The target is the protein GrpE from Buchnera aphidicola.

Target sequence: MITKEIDNIKSLIYKQEKKLVDLKILSKKKIQIALKRSQEDIKNAYKYCLSKYIISILSDIDNLEKTIELSIKEKKFFSFISYQLKKILKSFLDLFKIYNINIINEINIPFDPNIHQAISISSSCDIQPNYVIMIMQKGYKLHDRLLRPAMVVVSQPS

Starting minibinder sequence: GDDDDDDDDDEEEFVRTVLKLSKMVEKALDGGHLHLAAEIQAILVDRIKNPDKESAEEVLRRGERILARA

Folding the sequences together gives this model.
């Protein structure tokens, strides 16, 4: 009967239209997931580049600090030179704060191998074992990412 | 004498050179150019440690060339 065949064709068309709608929805979801992952990948790549950029200048900051110490200790130059170098250091550190770069330089805390690297051990009766006694080279971190550990002197373990 | 004037001029030139390099570093930092500032600051530190290695003109020219990349 022609009426029954028409109803069957209508049912097939309806099923195909539903499949197309379902495929469009799935395709949109896949595109959104890919876009979100791409955005996260770009964000992570930027963080990596910033980390490498900052690490490359940390030795220059260390040398500046050592030169300031030498200029004061040796009195080789007028206080003007020491003042200029300290001003430059402050300007660098102020920009580090803007970039959320934190200094690892606290003493009298427990040694933490996640942020410290022990370069020597010192005997002391007055200090708890495995404590940071002195900072030989400052460490730095960008937010929670370690850029460089602090090089420290640690009290002798008992 | 003239020899005394030469010695005073050398000290004045050294201080002036340090000041000029310091201003270049600050200018690079004000522009947010950390890497350029670090390069010029390394030149400044080297000048302080080795004042006879380069002439004042040579060291200032190097600093200006770096700053020009900003």
């Amino acid at each position: 009967m022609i009426t029954k065949e028409i109803d069957n064709i209508k049912s097939l068309i309806y099923k195909q239209e539903k499949k197309l709608v379902d495929l469009k929805i799935l395709s949109k979801k896949k595109i959104q997931i890919a876009l979100k992952r791409s955005q996260e990948d770009i964000k992570n790549a930027y963080k990596y580049c910033l980390s490498k950029y900052i690490i490359s200048i940390l030795s220059d900051i260390d040398n500046l600090e050592k030169t300031i110490e030498l200029s004061i200790k040796e009195k080789k130059f007028f206080s003007f030179i020491s003042y200029q170098l300290k001003k430059i250091l402050k300007s660098f550190l102020d920009l580090f704060k803007i970039y959320n770069i934190n200094i690892i330089n606290e003493i009298n805390i427990p040694f933490d191998p996640n942020i410290h690297q022990a370069i020597s051990i010192s005997s002391s009766c007055d200090i708890q074992p495995n404590y940071v006694i002195m900072i030989m080279q400052k460490g730095y971190k960008l937010h929670d990412r370690l850029l460089r550990p602090a090089m420290v002197v640690v009290s002798q373990p008992s | 004498g003239d020899d005394d004037d030469d010695d005073d001029d050398d000290e004045e030139e050294f201080v002036r050179t340090v000041l000029k390099l310091s201003k270049m570093v600050e200018k690079a930092l004000d522009g947010g150019h950390l890497h350029l500032a670090a390069e010029i600051q390394a030149i400044l530190v080297d000048r302080i440690k080795n004042p006879d290695k380069e002439s004042a003109e040579e060291v200032l020219r190097r600093g200006e060339r770096i700053l020009a990349r900003a």

All structures and changes in binding described here are computed predictions, not laboratory measurements.

The first step is E26L, in the binder's first helix, and computed binding goes down sharply. Glu26 hydrogen bonds to the target's Ser91, which leucine cannot do, and the variant has no reliable placement on GrpE. The position may prefer a polar side chain, though this does not show that the hydrogen bond itself is what matters.

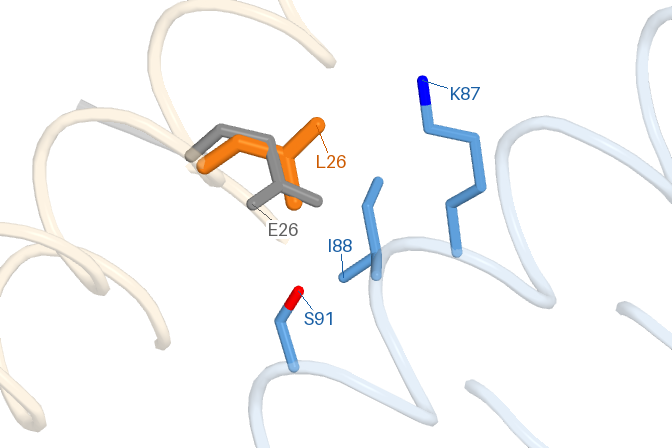
E26L, with the old side chain in gray, the new one in orange and the target's Lys87, Ile88 and Ser91 in blue. Here and below, any dashes link polar atoms that lie close in one sampled model; only those that persist from model to model count as bonds in the text.

L29W, a turn along the same helix, is predicted to weaken binding greatly. Leu29 lies against the target's Ser91, Phe92 and Leu95, and with tryptophan the complex becomes uncertain. Both residues are hydrophobic, so the likely trouble is fitting a broad indole into a space suited to leucine.

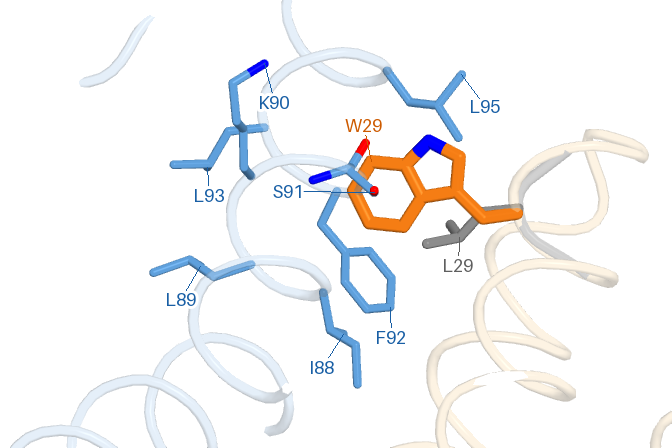
L29W laid onto the earlier design's pose, with target residues including Ser91, Phe92 and Leu95.

In the second helix, A38Q comes out far behind in the prediction. The methyl group of Ala38 tucks against Ile57, Asp60 and Phe92 of GrpE, whereas the glutamine variant finds no settled position. The helices probably approach too closely here to admit a long polar side chain.

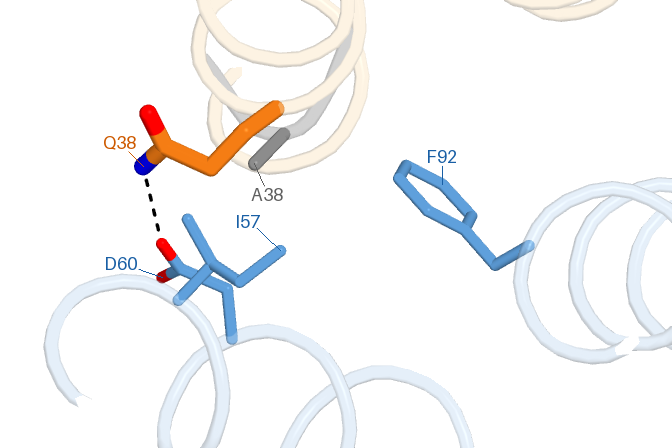
A38Q beside the target's Ile57, Asp60 and Phe92.

L19F leaves computed binding about where it was. Leu19, in the first helix, touches the target's Phe80, and phenylalanine reaches Gln84 as well. Elsewhere, binder Ile48 gains contact with target Thr67, while binder Glu26 loses its hydrogen bond to Ser91. These changes may cancel, and that bond is evidently dispensable here. The starting design remains the running best.

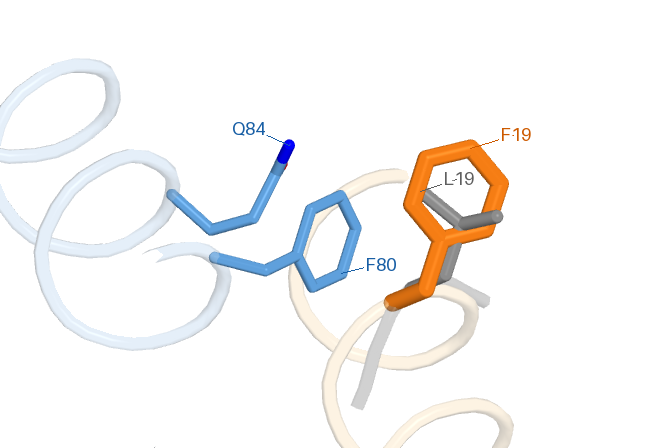
L19F with Phe80 and Gln84 of the target.

With L44H, computed binding drops steeply. Leu44 extends from the second helix to the target's Leu85, but with histidine no dependable complex emerges. A polar imidazole is presumably a poor substitute in this leucine-to-leucine contact.

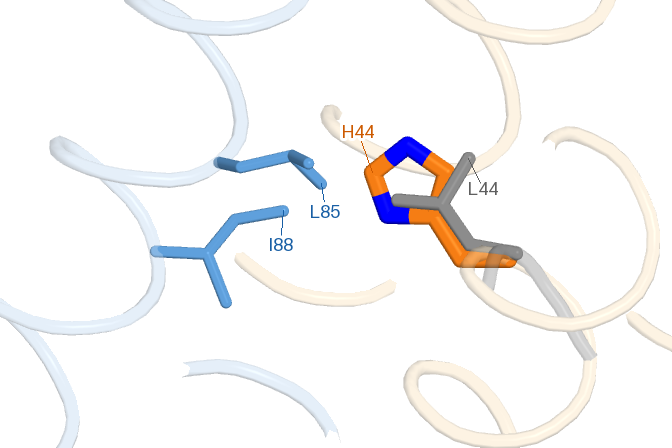
L44H superposed on the earlier pose, near target Leu85 and Ile88.

The next step, E26W, is predicted to weaken binding severely. The glutamate that bonds to target Ser91 gives way to a bulky ring, and the binder's placement becomes unclear. Hydrophobic residues of quite different shapes have now fared alike, suggesting that polarity or charge is useful at this position.

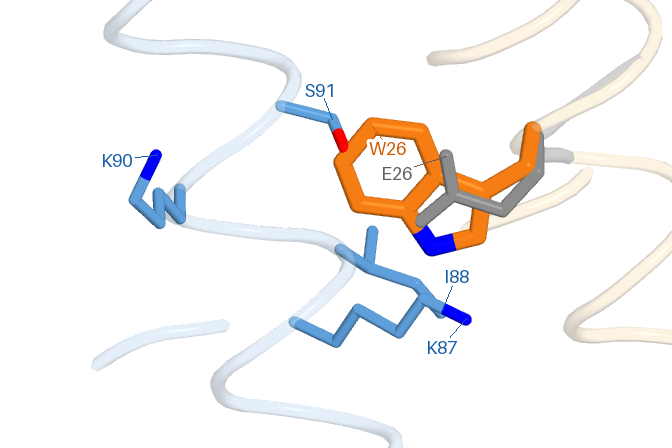
E26W overlaid on the earlier pose, with target Lys87, Ile88, Lys90 and Ser91.

L34M, early in the second helix, comes out ahead in the prediction. Leu34 makes a backbone hydrogen bond to the target's Tyr53 and nestles among Tyr53, Ile57, Phe92, Leu95 and Tyr99. Methionine keeps all of this and also reaches target Ile54 and Phe96. Its longer, unbranched side chain seems to thread farther into this hydrophobic, aromatic-rich pocket. The mutation is carried forward into the new running best.

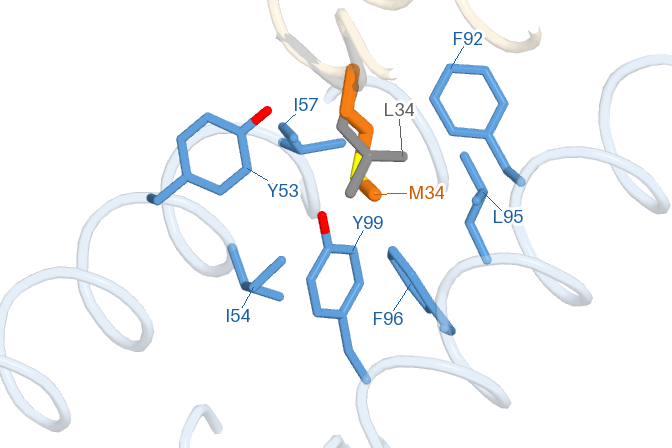
L34M among the target's Tyr53, Ile54, Ile57, Phe92, Leu95, Phe96 and Tyr99.

On that background, L29E sends computed binding far down. Where leucine covers the target's Ser91, Phe92 and Leu95, glutamate yields no trustworthy arrangement. Its carboxylate would have to shed water against a largely nonpolar patch with no countercharge, which is a plausible source of the penalty.

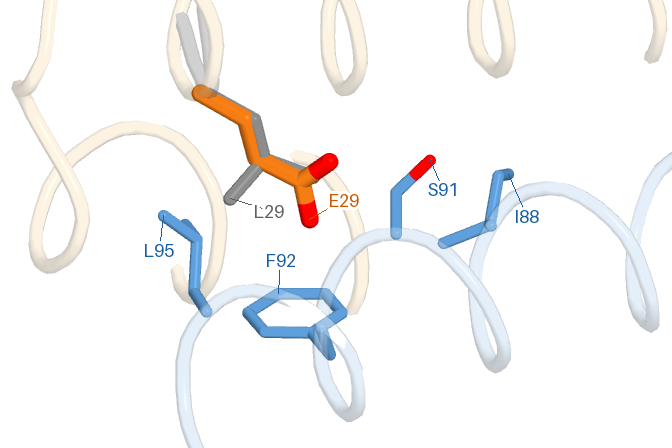
L29E placed on the earlier pose, facing target Ile88, Ser91, Phe92 and Leu95.

Q41D falls a long way behind in the prediction. In the running best, Gln41 of the second helix hydrogen bonds to the backbone of target Asp60 and rests against Asp60, Leu64 and Phe92. The variant does not dock convincingly. Aspartate may be too short to span these contacts, and it would bring a negative charge close to that of Asp60.

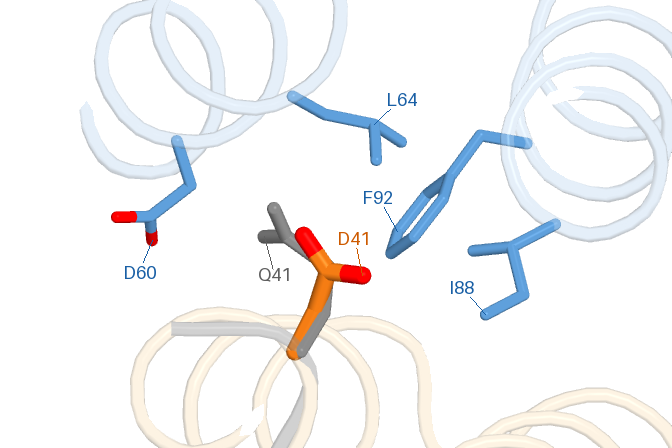
Q41D laid onto the earlier pose, with target Asp60, Leu64, Ile88 and Phe92.

H35Y makes no appreciable difference to predicted binding. Binder His35 touches the target's Tyr53 and Ile57 and hydrogen bonds to Ser56 and the Tyr53 backbone. Tyrosine engages only Tyr53, through packing and a backbone hydrogen bond. The histidine's additional interactions therefore look modest in value, and the mutation is not kept.

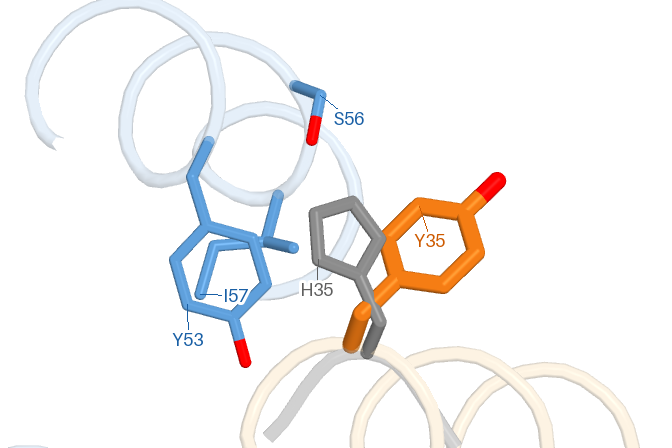
H35Y next to the target's Tyr53, Ser56 and Ile57.

Back in the first helix, F14W is predicted to weaken binding. Phe14 contacts target Ile81, and tryptophan adds Phe78, but binder Met34 loses its contact with target Phe92. The larger ring may shift the binder as a whole, although the contacts alone do not establish a cause.

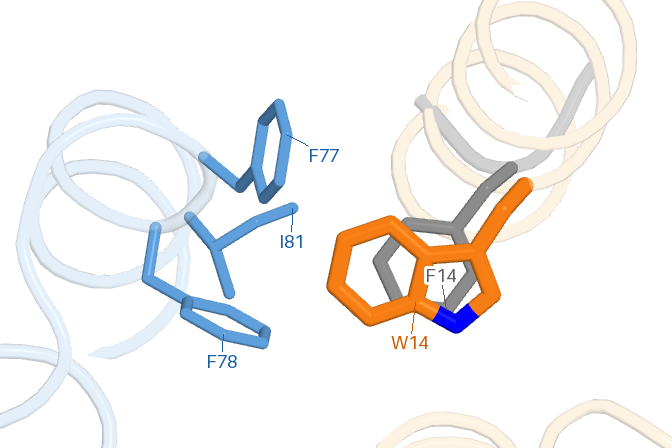
F14W with target Phe77, Phe78 and Ile81.

Computed binding goes down heavily with L44A. Alanine lacks the reach that lets Leu44 meet the target's Leu85, and the complex is no longer well defined. Taken with the histidine result, this suggests that the position needs both bulk and nonpolar character, whether for the interface or for the binder's own packing.

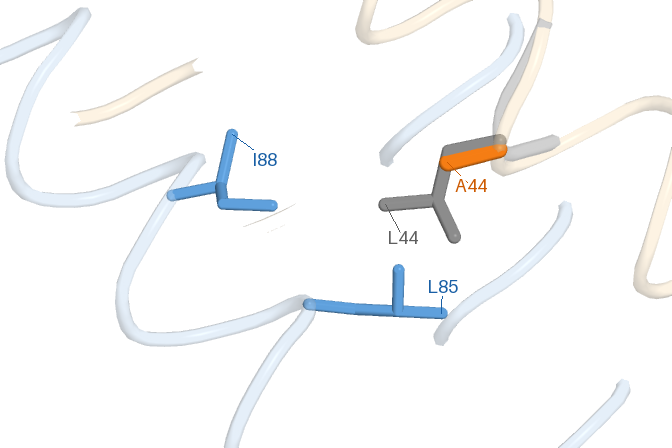
L44A superposed on the earlier pose, beside target Leu85 and Ile88.

S22E comes out far behind the running best in the prediction. Ser22, in the first helix, only grazes the target's Gln84 and Ile88, yet glutamate leaves the binder without a clear docking position. A residue that contributes little can apparently still occupy a spot unable to take a long, charged replacement.

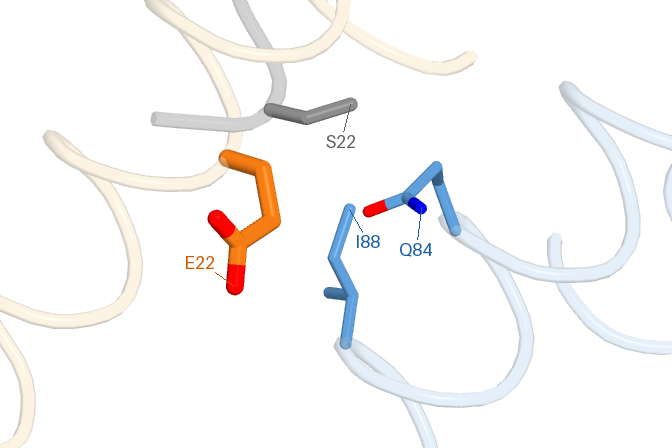
S22E near Gln84 and Ile88 of the target.

At the same position, S22T leaves computed binding essentially level. Threonine's extra methyl turns the glancing contact with target Gln84 and Ile88 into proper packing. Binder Glu11 also settles against target Lys76 and Phe77, forming a salt bridge with the lysine. A small polar residue thus seems acceptable, but the added contacts bring no clear gain, and serine stays.

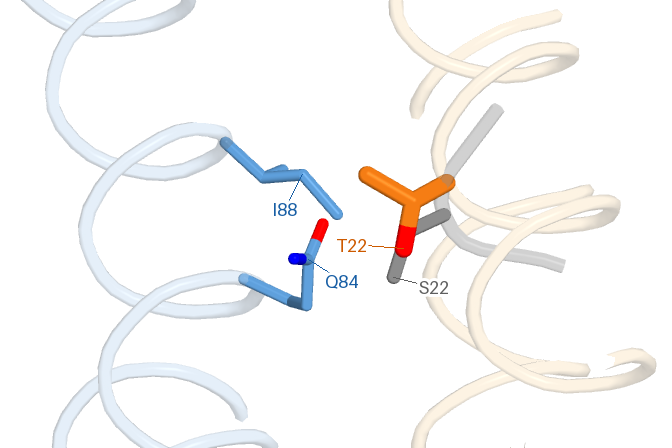
S22T near Gln84 and Ile88 of the target.

V15F is predicted to weaken binding by a wide margin. Val15 of the first helix touches the target's Phe80, while phenylalanine contacts Phe77, Phe80 and Ile81, and binder Ser22 gains a hydrogen bond to target Gln84. These richer contacts do not explain the loss. One possibility is that the ring fits among the target's aromatics only with strain.

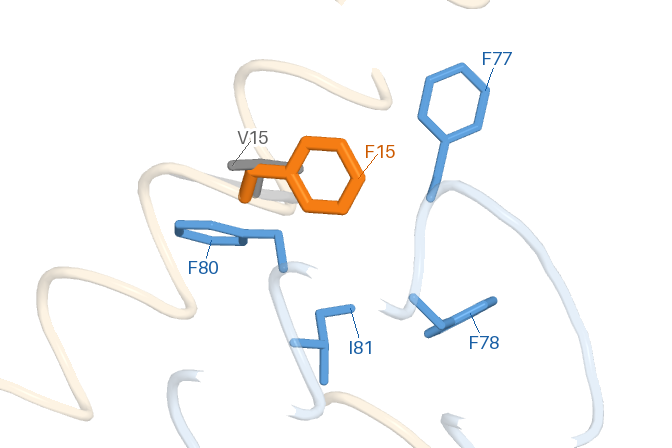
V15F among target Phe77, Phe78, Phe80 and Ile81.

In the second helix, V45F brings a large fall in computed binding. Val45 sits against the target's Leu64, and the phenylalanine variant cannot be placed with any certainty. The ring is probably too large for the gap between the helices.

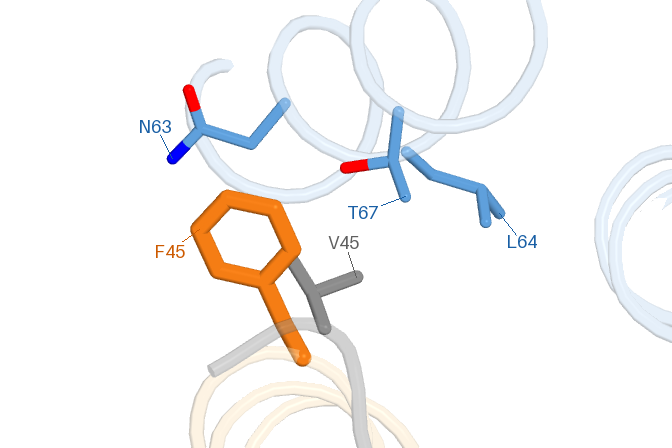
V45F opposite the target's Asn63, Leu64 and Thr67.

E11D is predicted to strengthen binding. Glu11 has no consistent partner on GrpE in the running best, whereas aspartate lies against target Lys76 and Phe77 and forms a salt bridge with Lys76. Farther along the first helix, Val18 now meets target Phe80 and Gln84, and Ser22 hydrogen bonds to Gln84. The shorter side chain may hold its charge more steadily and let the helix seat closer. The salt bridge is unlikely to be the whole explanation, since a similar one appears with S22T to no benefit. Asp11 joins Met34 in the running best.

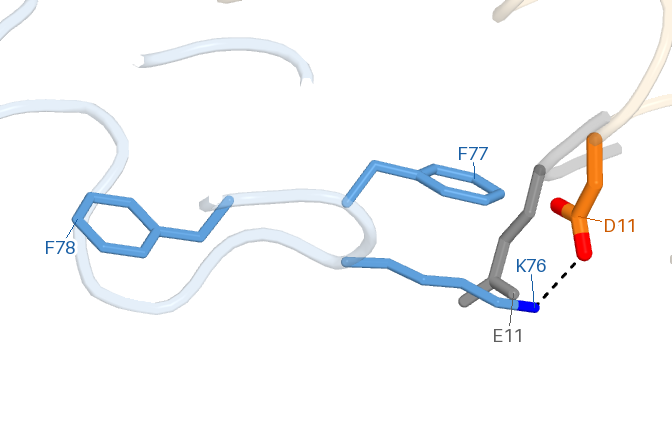
E11D with the target's Lys76, Phe77 and Phe78.

Against this design, L29N comes out far behind in the prediction. Asparagine is close to leucine in size, but the packing against target Ser91, Phe92 and Leu95 gives way to an ill-defined complex. Together with tryptophan and glutamate, it points to a need for a side chain that is both hydrophobic and moderate in size.

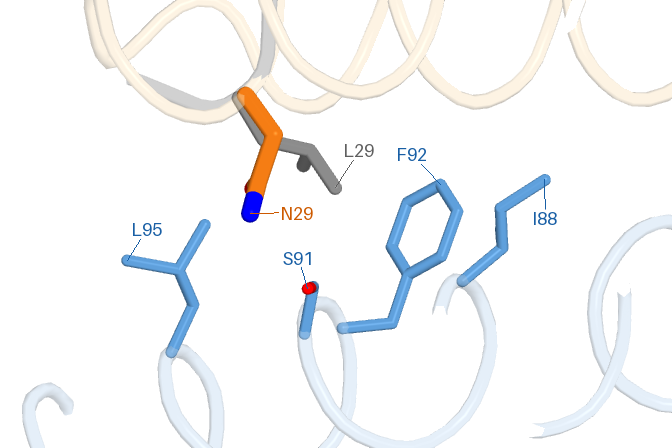
L29N overlaid on the earlier pose, with target Ile88, Ser91, Phe92 and Leu95.

With I48V, computed binding holds roughly steady. Ile48 of the second helix contacts the target's Ile81 and Leu85 and makes a backbone hydrogen bond to Lys75, while valine retains only Ile81. The neighboring binder residue, Lys49, picks up a backbone hydrogen bond to Lys75 and a contact with target Ser71, which may compensate. Isoleucine is retained.

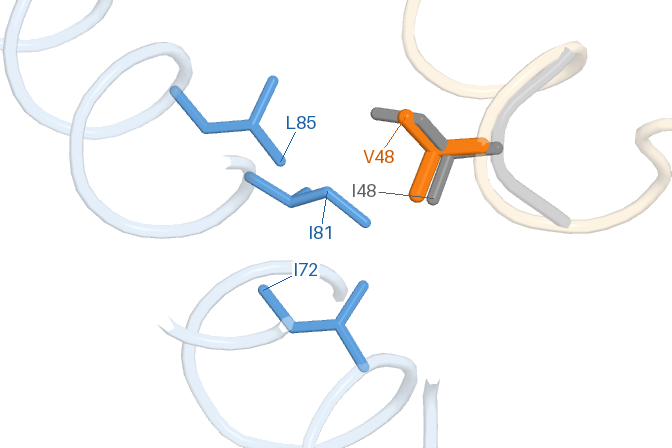
I48V beside target Ile72, Ile81 and Leu85.

The best design overall is E11D+L34M, which comes out far ahead of the starting design in the prediction and has a confidently modelled interface.

Final sequence: GDDDDDDDDDDEEFVRTVLKLSKMVEKALDGGHMHLAAEIQAILVDRIKNPDKESAEEVLRRGERILARA

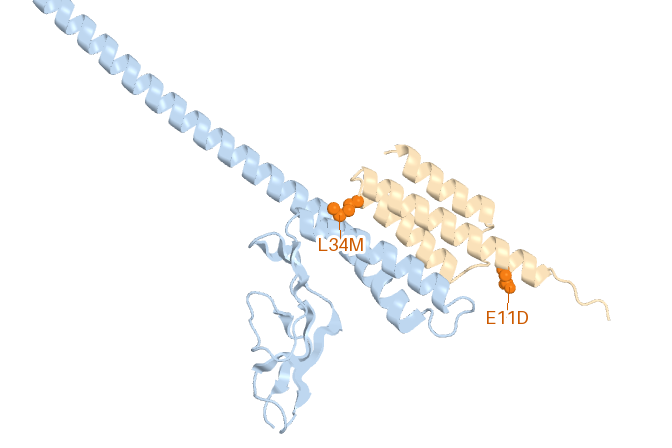
The final complex, with GrpE in pale blue, the binder in pale orange and the side chains of E11D+L34M as orange spheres.

The predictions favor a binder that lays two helices along a mostly hydrophobic face of GrpE, with side chains closely matched in size to the space available. At binder position 34, flexible methionine is preferred to leucine, reaching Ile54 and Phe96 in the target's aromatic pocket. Binder Leu29, against target Phe92 and Leu95, and binder Leu44, against target Leu85, are best left as medium-sized aliphatic residues, since every replacement tried is heavily penalized. The binder's Ala38 appears to need to stay small, and its Val15 and Val45 compact.

Among the polar positions, the predictions favor a short acid at binder position 11 facing target Lys76, serine or threonine at 22 facing Gln84, glutamate over a hydrophobic residue at 26 facing Ser91, and glutamine over aspartate at 41 near Asp60 and Leu64. Binder positions 19, 35 and 48 tolerate the moderate substitutions tried, without gain. The changes to avoid in the binder are larger aromatics at 14, 15, 29 and 45, new negative charges at 22, 29 and 41, and polar or truncated replacements for Leu29 and Leu44. On this surface, extra bulk and extra contacts do not by themselves raise predicted binding.